# Fitting a nanobody to the immunity protein Imm1

This site on Imm1, an immunity protein from Pseudonocardiaceae, poses a problem of mixed chemistry. Its strands place aliphatic and aromatic side chains among charged ones, and its loops include a short turn of small residues and an acidic tail ending in valine. A binder has to cover nonpolar surface while giving any polar group it buries a replacement for water.

Target sequence: MVALRAWYDPDNDDEPIIVGTTADVDTFLDRLQADRAAMQVPPLMQLSRRDAEGWAVLHIGVNTDRGVLAHTDATGSFVTTNGTATDQPLTYDYMGHVREVPGNAEVPLDDVRRAVHEFVITNGARPTSVEWQPDEV

Starting nanobody sequence: QVQLQESGGGLVEAGGSLRLSCLGSGLISSFNKVGWFRQAPGKEREFVASILIFGDSTNYADSVKGRFTISRDNAKNTVYLQMSSLKPEDTAVYYCAGRAVFGPRVWGQGTQVTVSS

This is the structural model for those sequences.
């Protein structure tokens, strides 16, 4: 089984945690959700696949009862959408770095969790259980 | 922070061609996407084309499809916009922009393209 690499802790950014199951990734999602309560801006993590068959990266943000995903592979880059039209970005924190997330990218956290499970089970495919918009430059 | 520098603009007759270059002061591989935008006098800045830095995905505005081609050379740290079959309505300042996933957008200074009839 191909193992995914999880990146979250800003103090240990050269030592990824290996994720092989949905239970493993739920541990990280639970940590992000718990950490959110003590943070001024919501946290992001990265979950990546890289092997002989290709690569994919999922950025995962958790903001109390909502969250955001971005999926990138060689064919494209996409971010979640809740279907509303908004141009006010939201601020997230990735390992100490400021990130700006489209304001309409947040979806219910249960949807985020299901989509992340799908990414794990499919070994990196873009989840189908949420709606996507292109990640614009 | 990577800075972007455009070059290759100028005056060209309708039907002509130009190639714009966008050179990074640091590694453009720190971006997820790089794109070109343009702004004509009295108009808002509009999207022209974009390219995924680590893949083959490109996107174009409908008004330039079939006439413009975006490409990259990561070893030269450069993104190109090949413009062909130029029209007077392509006259604008052309800007290069780049960003990482959810990262801040970085803009170049712009290069003027003027297409005469």
């Amino acid at each position: 089984m191909v193992a995914l690499r999880a990146w979250y802790d800003p103090d240990n950014d050269d030592e990824p945690i290996i994720v092989g199951t949905t239970a493993d990734v739920d541990t990280f999602l639970d940590r992000l959700q718990a950490d959110r309560a003590a943070m001024q801006v919501p946290p992001l993590m990265q979950l990546s696949r890289r092997d002989a068959e290709g690569w994919a990266v999922l950025h995962i943000g958790v903001n109390t009862d909502r969250g955001v995903l971005a999926h990138t592979d060689a064919t494209g880059s996409f971010v979640t959408t809740n279907g509303t039209a908004t141009d006010q970005p939201l601020t997230y924190d990735y390992m100490g770095h400021v990130r700006e997330v489209p304001g309409n990218a947040e979806v219910p956290l249960d949807d985020v969790r299901r989509a992340v499970h799908e990414f794990v089970i499919t070994n990196g495919a873009r989840p189908t259980s949420v709606e996507w918009q292109p990640d614009e430059v | 922070q990577v800075q972007l520098q455009e070059s290759g603009g100028g005056l060209v007759e309708a039907g002509g061609s130009l190639r714009l270059s966008c050179l990074g002061s640091g590694l453009i591989s720190s971006f997820n996407k790089v794109g070109w935008f343009r702004q004509a006098p009295g108009k808002e800045r509009e999207f022209v084309a974009s390219i995924l830095i680590f893949g083959d995905s490109t996107n174009y505005a409908d008004s330039v499809k079939g006439r413009f081609t975006i490409s990259r050379d990561n070893a030269k740290n450069t993104v190109y916009l090949q413009m062909s079959s130029l029209k007077p309505e392509d006259t604008a300042v052309y800007y290069c922009a780049g960003r990482a996933v959810f990262g801040p957008r970085v803009w170049g200074q712009g290069t003027q393209v003027t297409v005469s009839s």

Every structure and outcome here comes from computation, and no affinity has been measured. Residues are numbered sequentially along each chain, without an antibody numbering scheme.

At the start, the binder's CDR1 reaches target S77 and the tail, D135 to V137. CDR2 lies against target W55 and the turn from A74 to G76, while CDR3 meets the strands and the tail. Each design makes one or more swaps in the working design, meaning the best so far, and is compared with it.

## Design 1: V101H

The short version for V101H: likely much worse binding. Binder V101, in CDR3, rests against target H59. The histidine variant cannot be placed reliably, so its contacts are unknown. A larger, polar ring may fit poorly where a compact nonpolar group sat. The working design keeps valine.

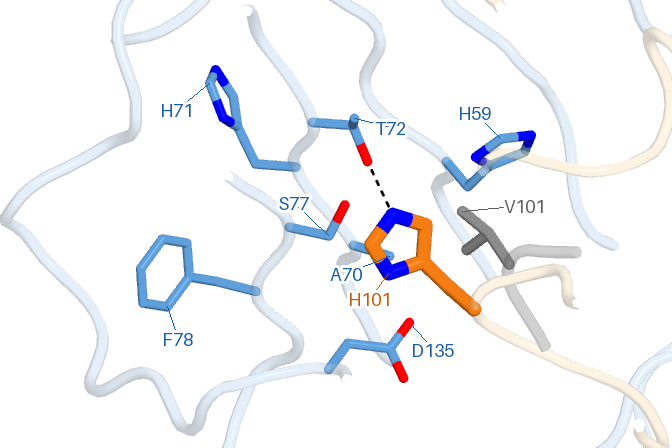
Binder swap V101H near target H59, A70 and T72, with the old side chain in gray, the new one in orange and target residues in blue. In every panel, a dashed line is a polar contact in that particular model; the text goes by what most predictions agree on, which may be fewer bonds.

## Design 2: F102N

With F102N on the binder, predicted affinity falls sharply relative to the working design. This CDR3 phenylalanine nestles among target L44, A70, V79 and the stretch from R99 to P102, and its backbone hydrogen-bonds to that of target E100. No dependable pose emerges with asparagine, which probably cannot replace the ring's broad hydrophobic fit. The swap is dropped.

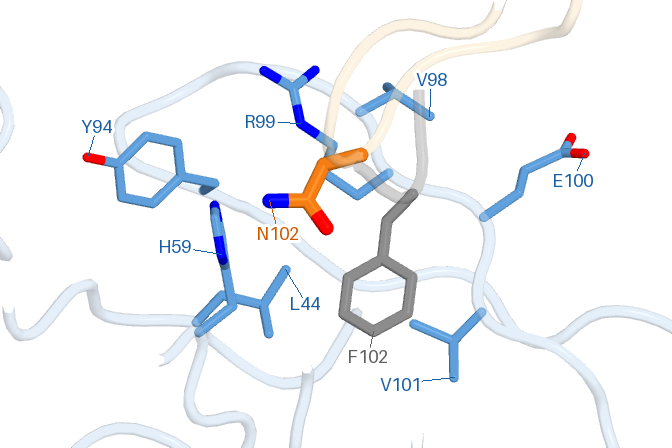
F102N overlaid on the earlier pose, beside target L44, H59 and V98 to V101.

## Design 3: G35Q

For G35Q, modelled binding to the target is far lower. Binder G35, in CDR1, only grazes target V137, and the variant's position is uncertain. Glycine has no side chain, so glutamine may crowd either the target's tail or neighboring binder residues. Glycine stays.

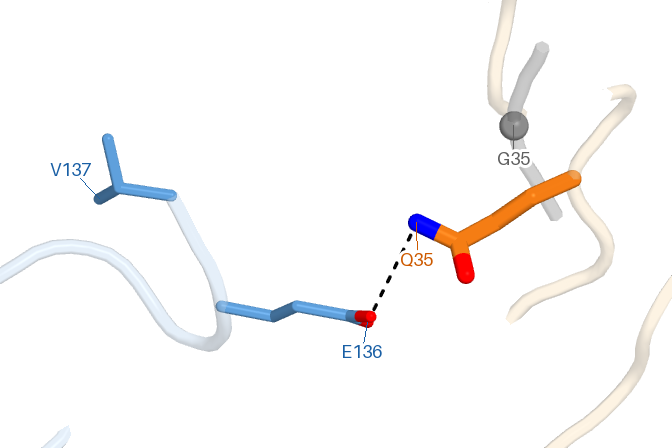
G35Q shown with target E136 and V137.

## Design 4: K33V/G35K/S57N

K33V/G35K/S57N in the binder is expected to lower affinity for the target. In CDR1, K33 hydrogen-bonds to the backbone of target D135 and lies against target V137, which binder G35 also brushes. In CDR2, S57 hydrogen-bonds to the backbone of target T75.

The swaps remove an amine at position 33, add bulk and charge at 35, and enlarge the polar group at 57. With simultaneous changes and no trustworthy structure, the loss cannot be assigned to any one of them. None is kept.

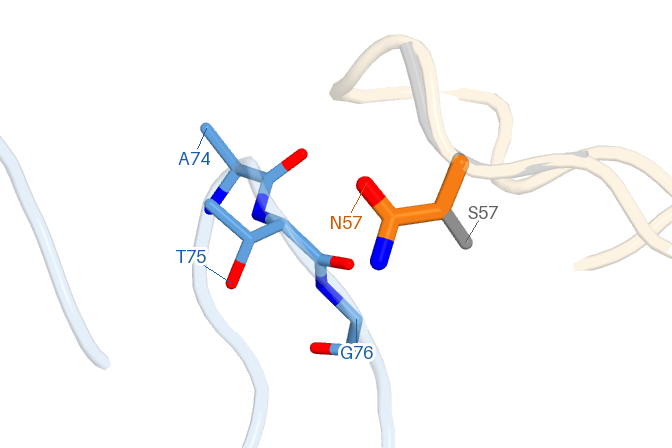
S57N superimposed on the earlier pose, next to target A74, T75 and G76.

## Design 5: L52F

The short version for L52F: binding is likely far weaker. Binder L52, in CDR2, sits against target A74 and G76. Such small residues bring a partner close to the backbone, where a rigid ring may be harder to accommodate than leucine. The variant has no reliable pose to confirm this. Leucine is retained.

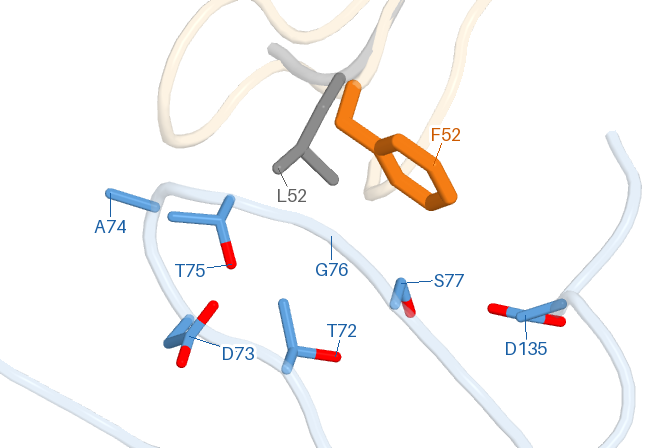
L52F placed on the earlier pose, along target T72 to S77.

## Design 6: G55L

With G55L on the binder, computed affinity drops well below that of the working design. G55, in CDR2, makes only glancing contact with target A74, and the variant's binding mode is unresolved. Leucine could collide with the target's turn, or the binder loop may need backbone angles that favor glycine. The swap is discarded.

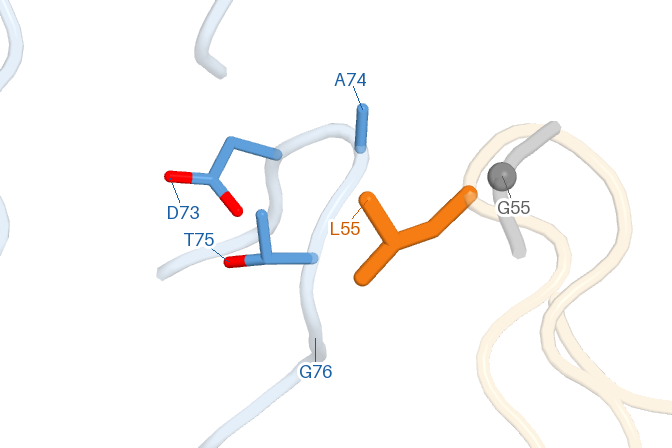
G55L overlaid on the earlier pose, near target D73 to G76.

## Design 7: F54I/R99K/R105I

For F54I/R99K/R105I, predicted binding is much lower. Binder F54, in CDR2, leans on target W55. The CDR3 arginines R99 and R105 touch target V137 and hydrogen-bond to the backbones of target E136 and V137, respectively.

The variant yields no credible arrangement. Losing an aromatic ring, or a positive charge near the acidic tail, could be costly, but this design cannot separate the three swaps. The working design is unchanged.

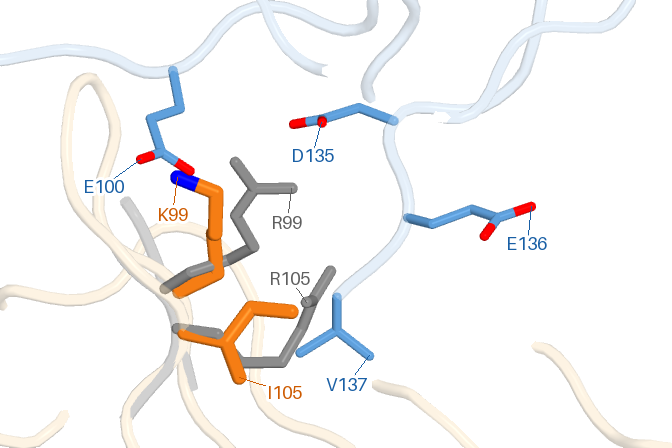
R99K and R105I mapped onto the earlier pose, with target E100 and D135 to V137.

## Design 8: R99N

R99N in the binder is expected to lower affinity greatly. This time the CDR3 arginine that reaches target E136 and V137 changes alone. Asparagine's contacts cannot be established, but it is short and neutral, which suggests that reach, positive charge or both matter beside the acidic tail. It is not carried forward.

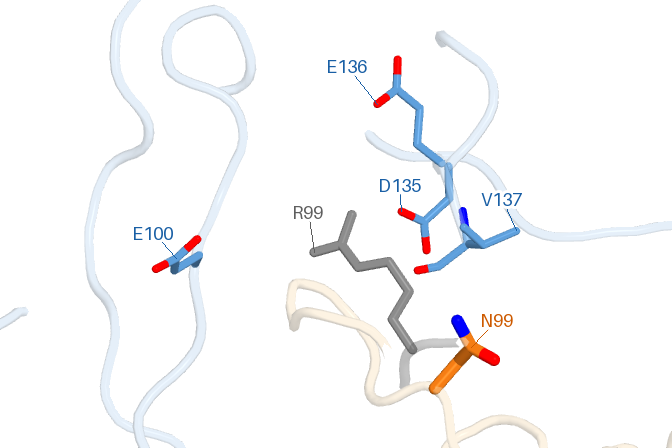
R99N shown with target E100, D135, E136 and V137.

## Design 9: N32E

The short version for N32E: likely a large loss of binding. Binder N32, in CDR1, hydrogen-bonds to target S77 and D135. Glutamate is longer, lacks the amide's hydrogen-bond donor and would bring negative charge toward an aspartate. Repulsion is a plausible cause, though the modelled complex is too uncertain to show it. Asparagine stays.

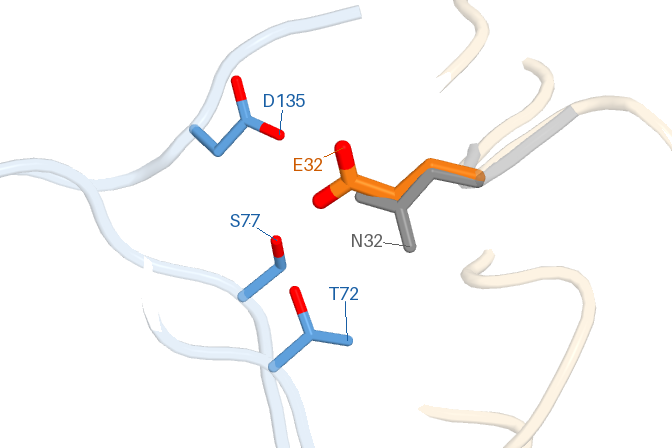
N32E superimposed on the earlier pose, near target T72, S77 and D135.

## Design 10: L52M/G98F/F102M

With L52M/G98F/F102M on the binder, predicted affinity decreases steeply. Flexible methionines replace the CDR2 leucine at the target's turn and the CDR3 ring on its strands. Binder G98, a CDR3 residue that just skims target V137, gains a bulky ring.

No reliable pose results. All the new side chains are hydrophobic, so nonpolar character alone seems insufficient, although the individual effects are unknown. All three swaps are dropped.

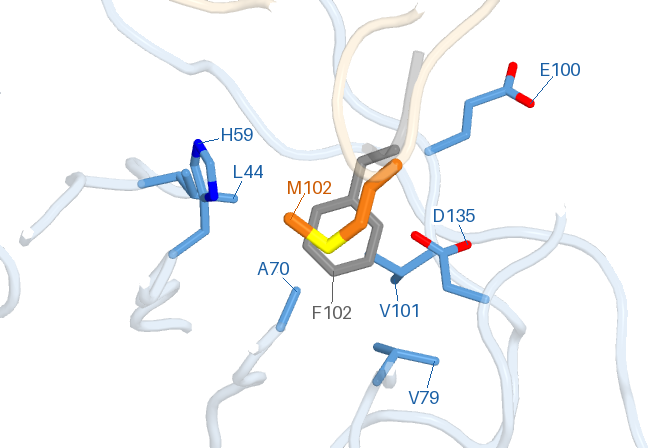
F102M among target L44, H59, A70, V79, E100 and V101.

## Design 11: F54Y

For F54Y, modelled binding to the target is higher. In CDR2, tyrosine rests against target W55 as phenylalanine does. Its hydroxyl may suit a partly exposed position while the ring preserves the aromatic contact, but no new hydrogen bond appears, and the contacts do not explain the gain. F54Y enters the working design.

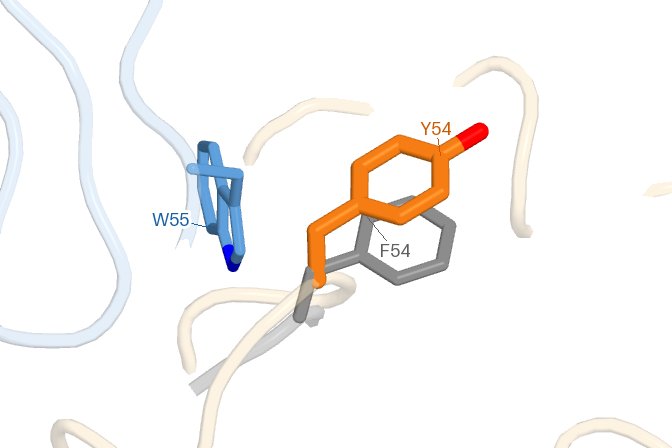
F54Y beside target W55.

## Design 12: A100E

A100E in the binder is expected to raise affinity for the target. Alanine at this CDR3 position has no consistent contact with Imm1, whereas glutamate forms a salt bridge with target R99. The gain probably comes from pairing opposite charges at a position with no existing interaction to sacrifice. The working design now carries F54Y/A100E.

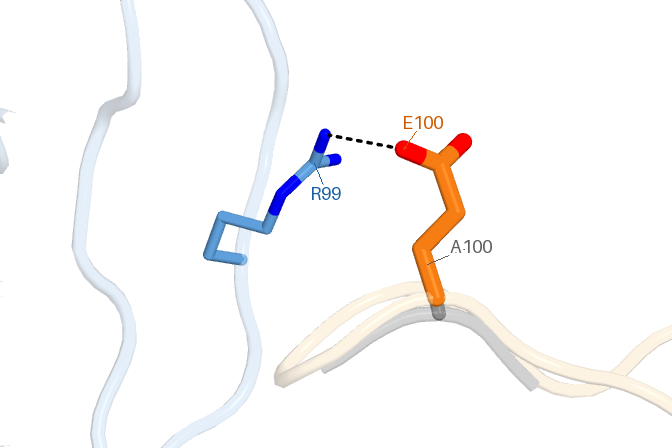
A100E beside target R99.

## Design 13: L52I

The short version for L52I: likely much poorer binding. In CDR2, leucine touches target A74 and G76, but isoleucine keeps only G76. Elsewhere, binder S57 settles against target T75, while binder N32 loses its hydrogen bond to target D135.

Isoleucine is the same size as leucine but branches closer to the backbone. Together with L52F, this suggests that the target's turn is sensitive to exact side-chain shape. The working design keeps leucine.

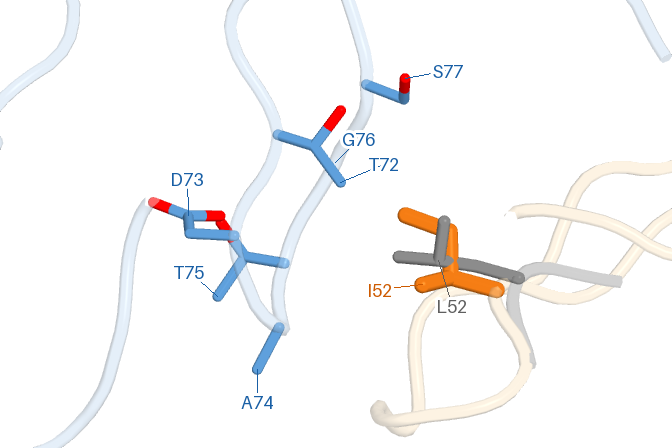
L52I alongside target T72 to S77.

## Design 14: K33R/N59I/R99K

With K33R/N59I/R99K on the binder, predicted affinity increases relative to the working design. In CDR1, R33 stays against target V137 but gives up lysine's hydrogen bond to the target D135 backbone. In CDR2, I59 reaches target V137, where asparagine had no lasting contact. In CDR3, K99 lies along target E136 and forms a salt bridge with it, replacing arginine's hydrogen bond to that residue's backbone and its contact with target V137.

The effects spread: binder R105 also gains a salt bridge to target E136. Meanwhile, binder N32 loses its hydrogen bond to target D135, binder F37 leaves target V137, and binder D56 loses its backbone hydrogen bond to target A74.

Charge pairing and new nonpolar cover at the tail may outweigh these losses, but no swap can be credited alone. R99K also appears in Design 7, a reminder that a group's outcome need not apply to each member. All three swaps are carried forward.

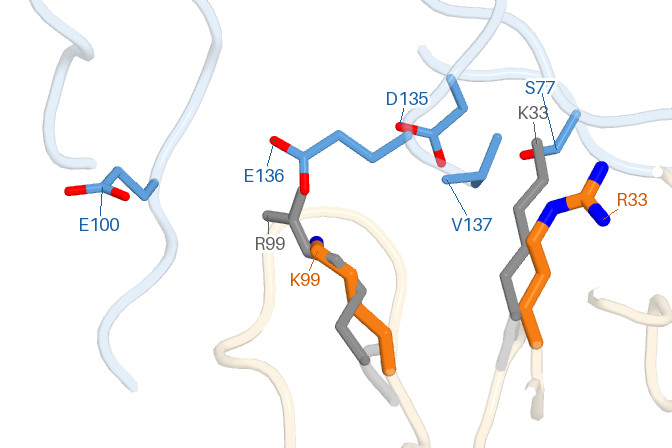
R99K and K33R with target S77, E100 and D135 to V137.

## Design 15: G55F/S57Q/F102Y

For G55F/S57Q/F102Y, computed binding is far lower. In CDR2, G55 lightly touches target A74, while S57 rests on target T75 and hydrogen-bonds to its backbone. In CDR3, F102 covers the patch around target L44, A70 and V79.

The variant cannot be positioned with confidence. Larger residues may crowd the turn, and tyrosine may bury a hydroxyl without a partner, but these possibilities cannot be told apart. None of the swaps is kept.

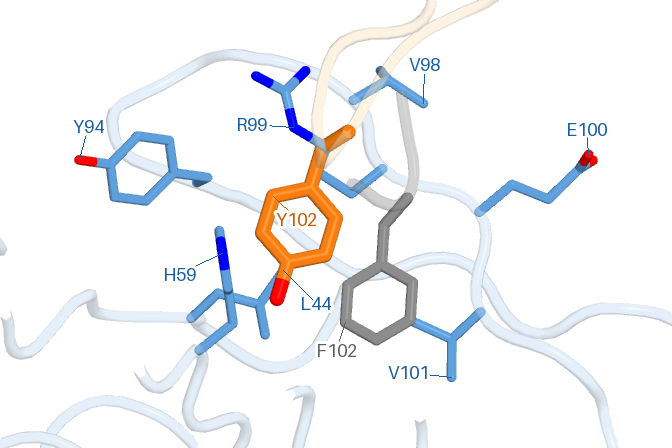
F102Y overlaid on the earlier pose, near target L44, H59, Y94 and V98 to V101.

## The resulting nanobody

The best design overall is Design 14, which carries K33R/F54Y/N59I/R99K/A100E. It is predicted to bind far better than the starting nanobody, although confidence in its modelled interface is only moderate.

Final sequence: QVQLQESGGGLVEAGGSLRLSCLGSGLISSFNRVGWFRQAPGKEREFVASILIYGDSTIYADSVKGRFTISRDNAKNTVYLQMSSLKPEDTAVYYCAGKEVFGPRVWGQGTQVTVSS

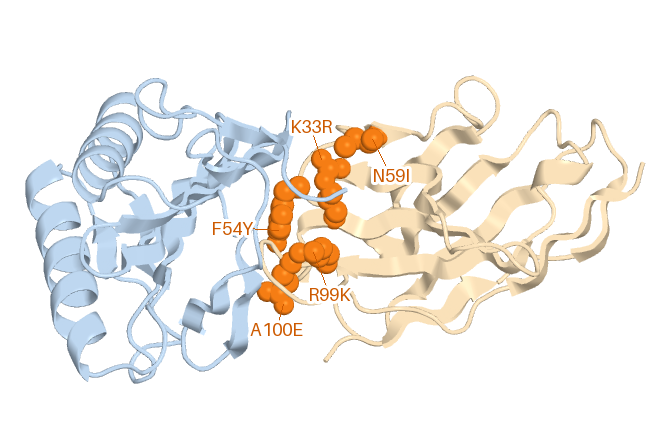
The whole final complex, with the target in pale blue, the binder in pale orange and side chains that differ from the start as orange spheres.

## What Imm1 wants from a binder

On the target's strands, the predictions favor phenylalanine at binder position 102, over target L44, A70 and V79, and compact valine at position 101, against target H59. They also favor glutamate at binder position 100 to pair with target R99, and tyrosine at position 54 beside target W55.

At the target's turn, they favor leucine at binder position 52 and glycine at 55. Binder S57 supplies a hydrogen bond to target T75, though it is never changed alone.

At the tail, the favored arrangement pairs long, positive side chains, binder K99 and R105, with target E136. Binder R33, I59 and framework F47 surround target V137. Support for this arrangement comes mostly from combined swaps. Nearby, the neutral amide of binder N32 suits target S77.

The predictions argue against adding bulk at binder G35 or G55, reshaping L52, putting an acid at position 32, shortening position 99 to a neutral residue, or replacing V101 or F102 with polar side chains. They favor preserving the close nonpolar fits and adding charge where an opposite charge lies within reach.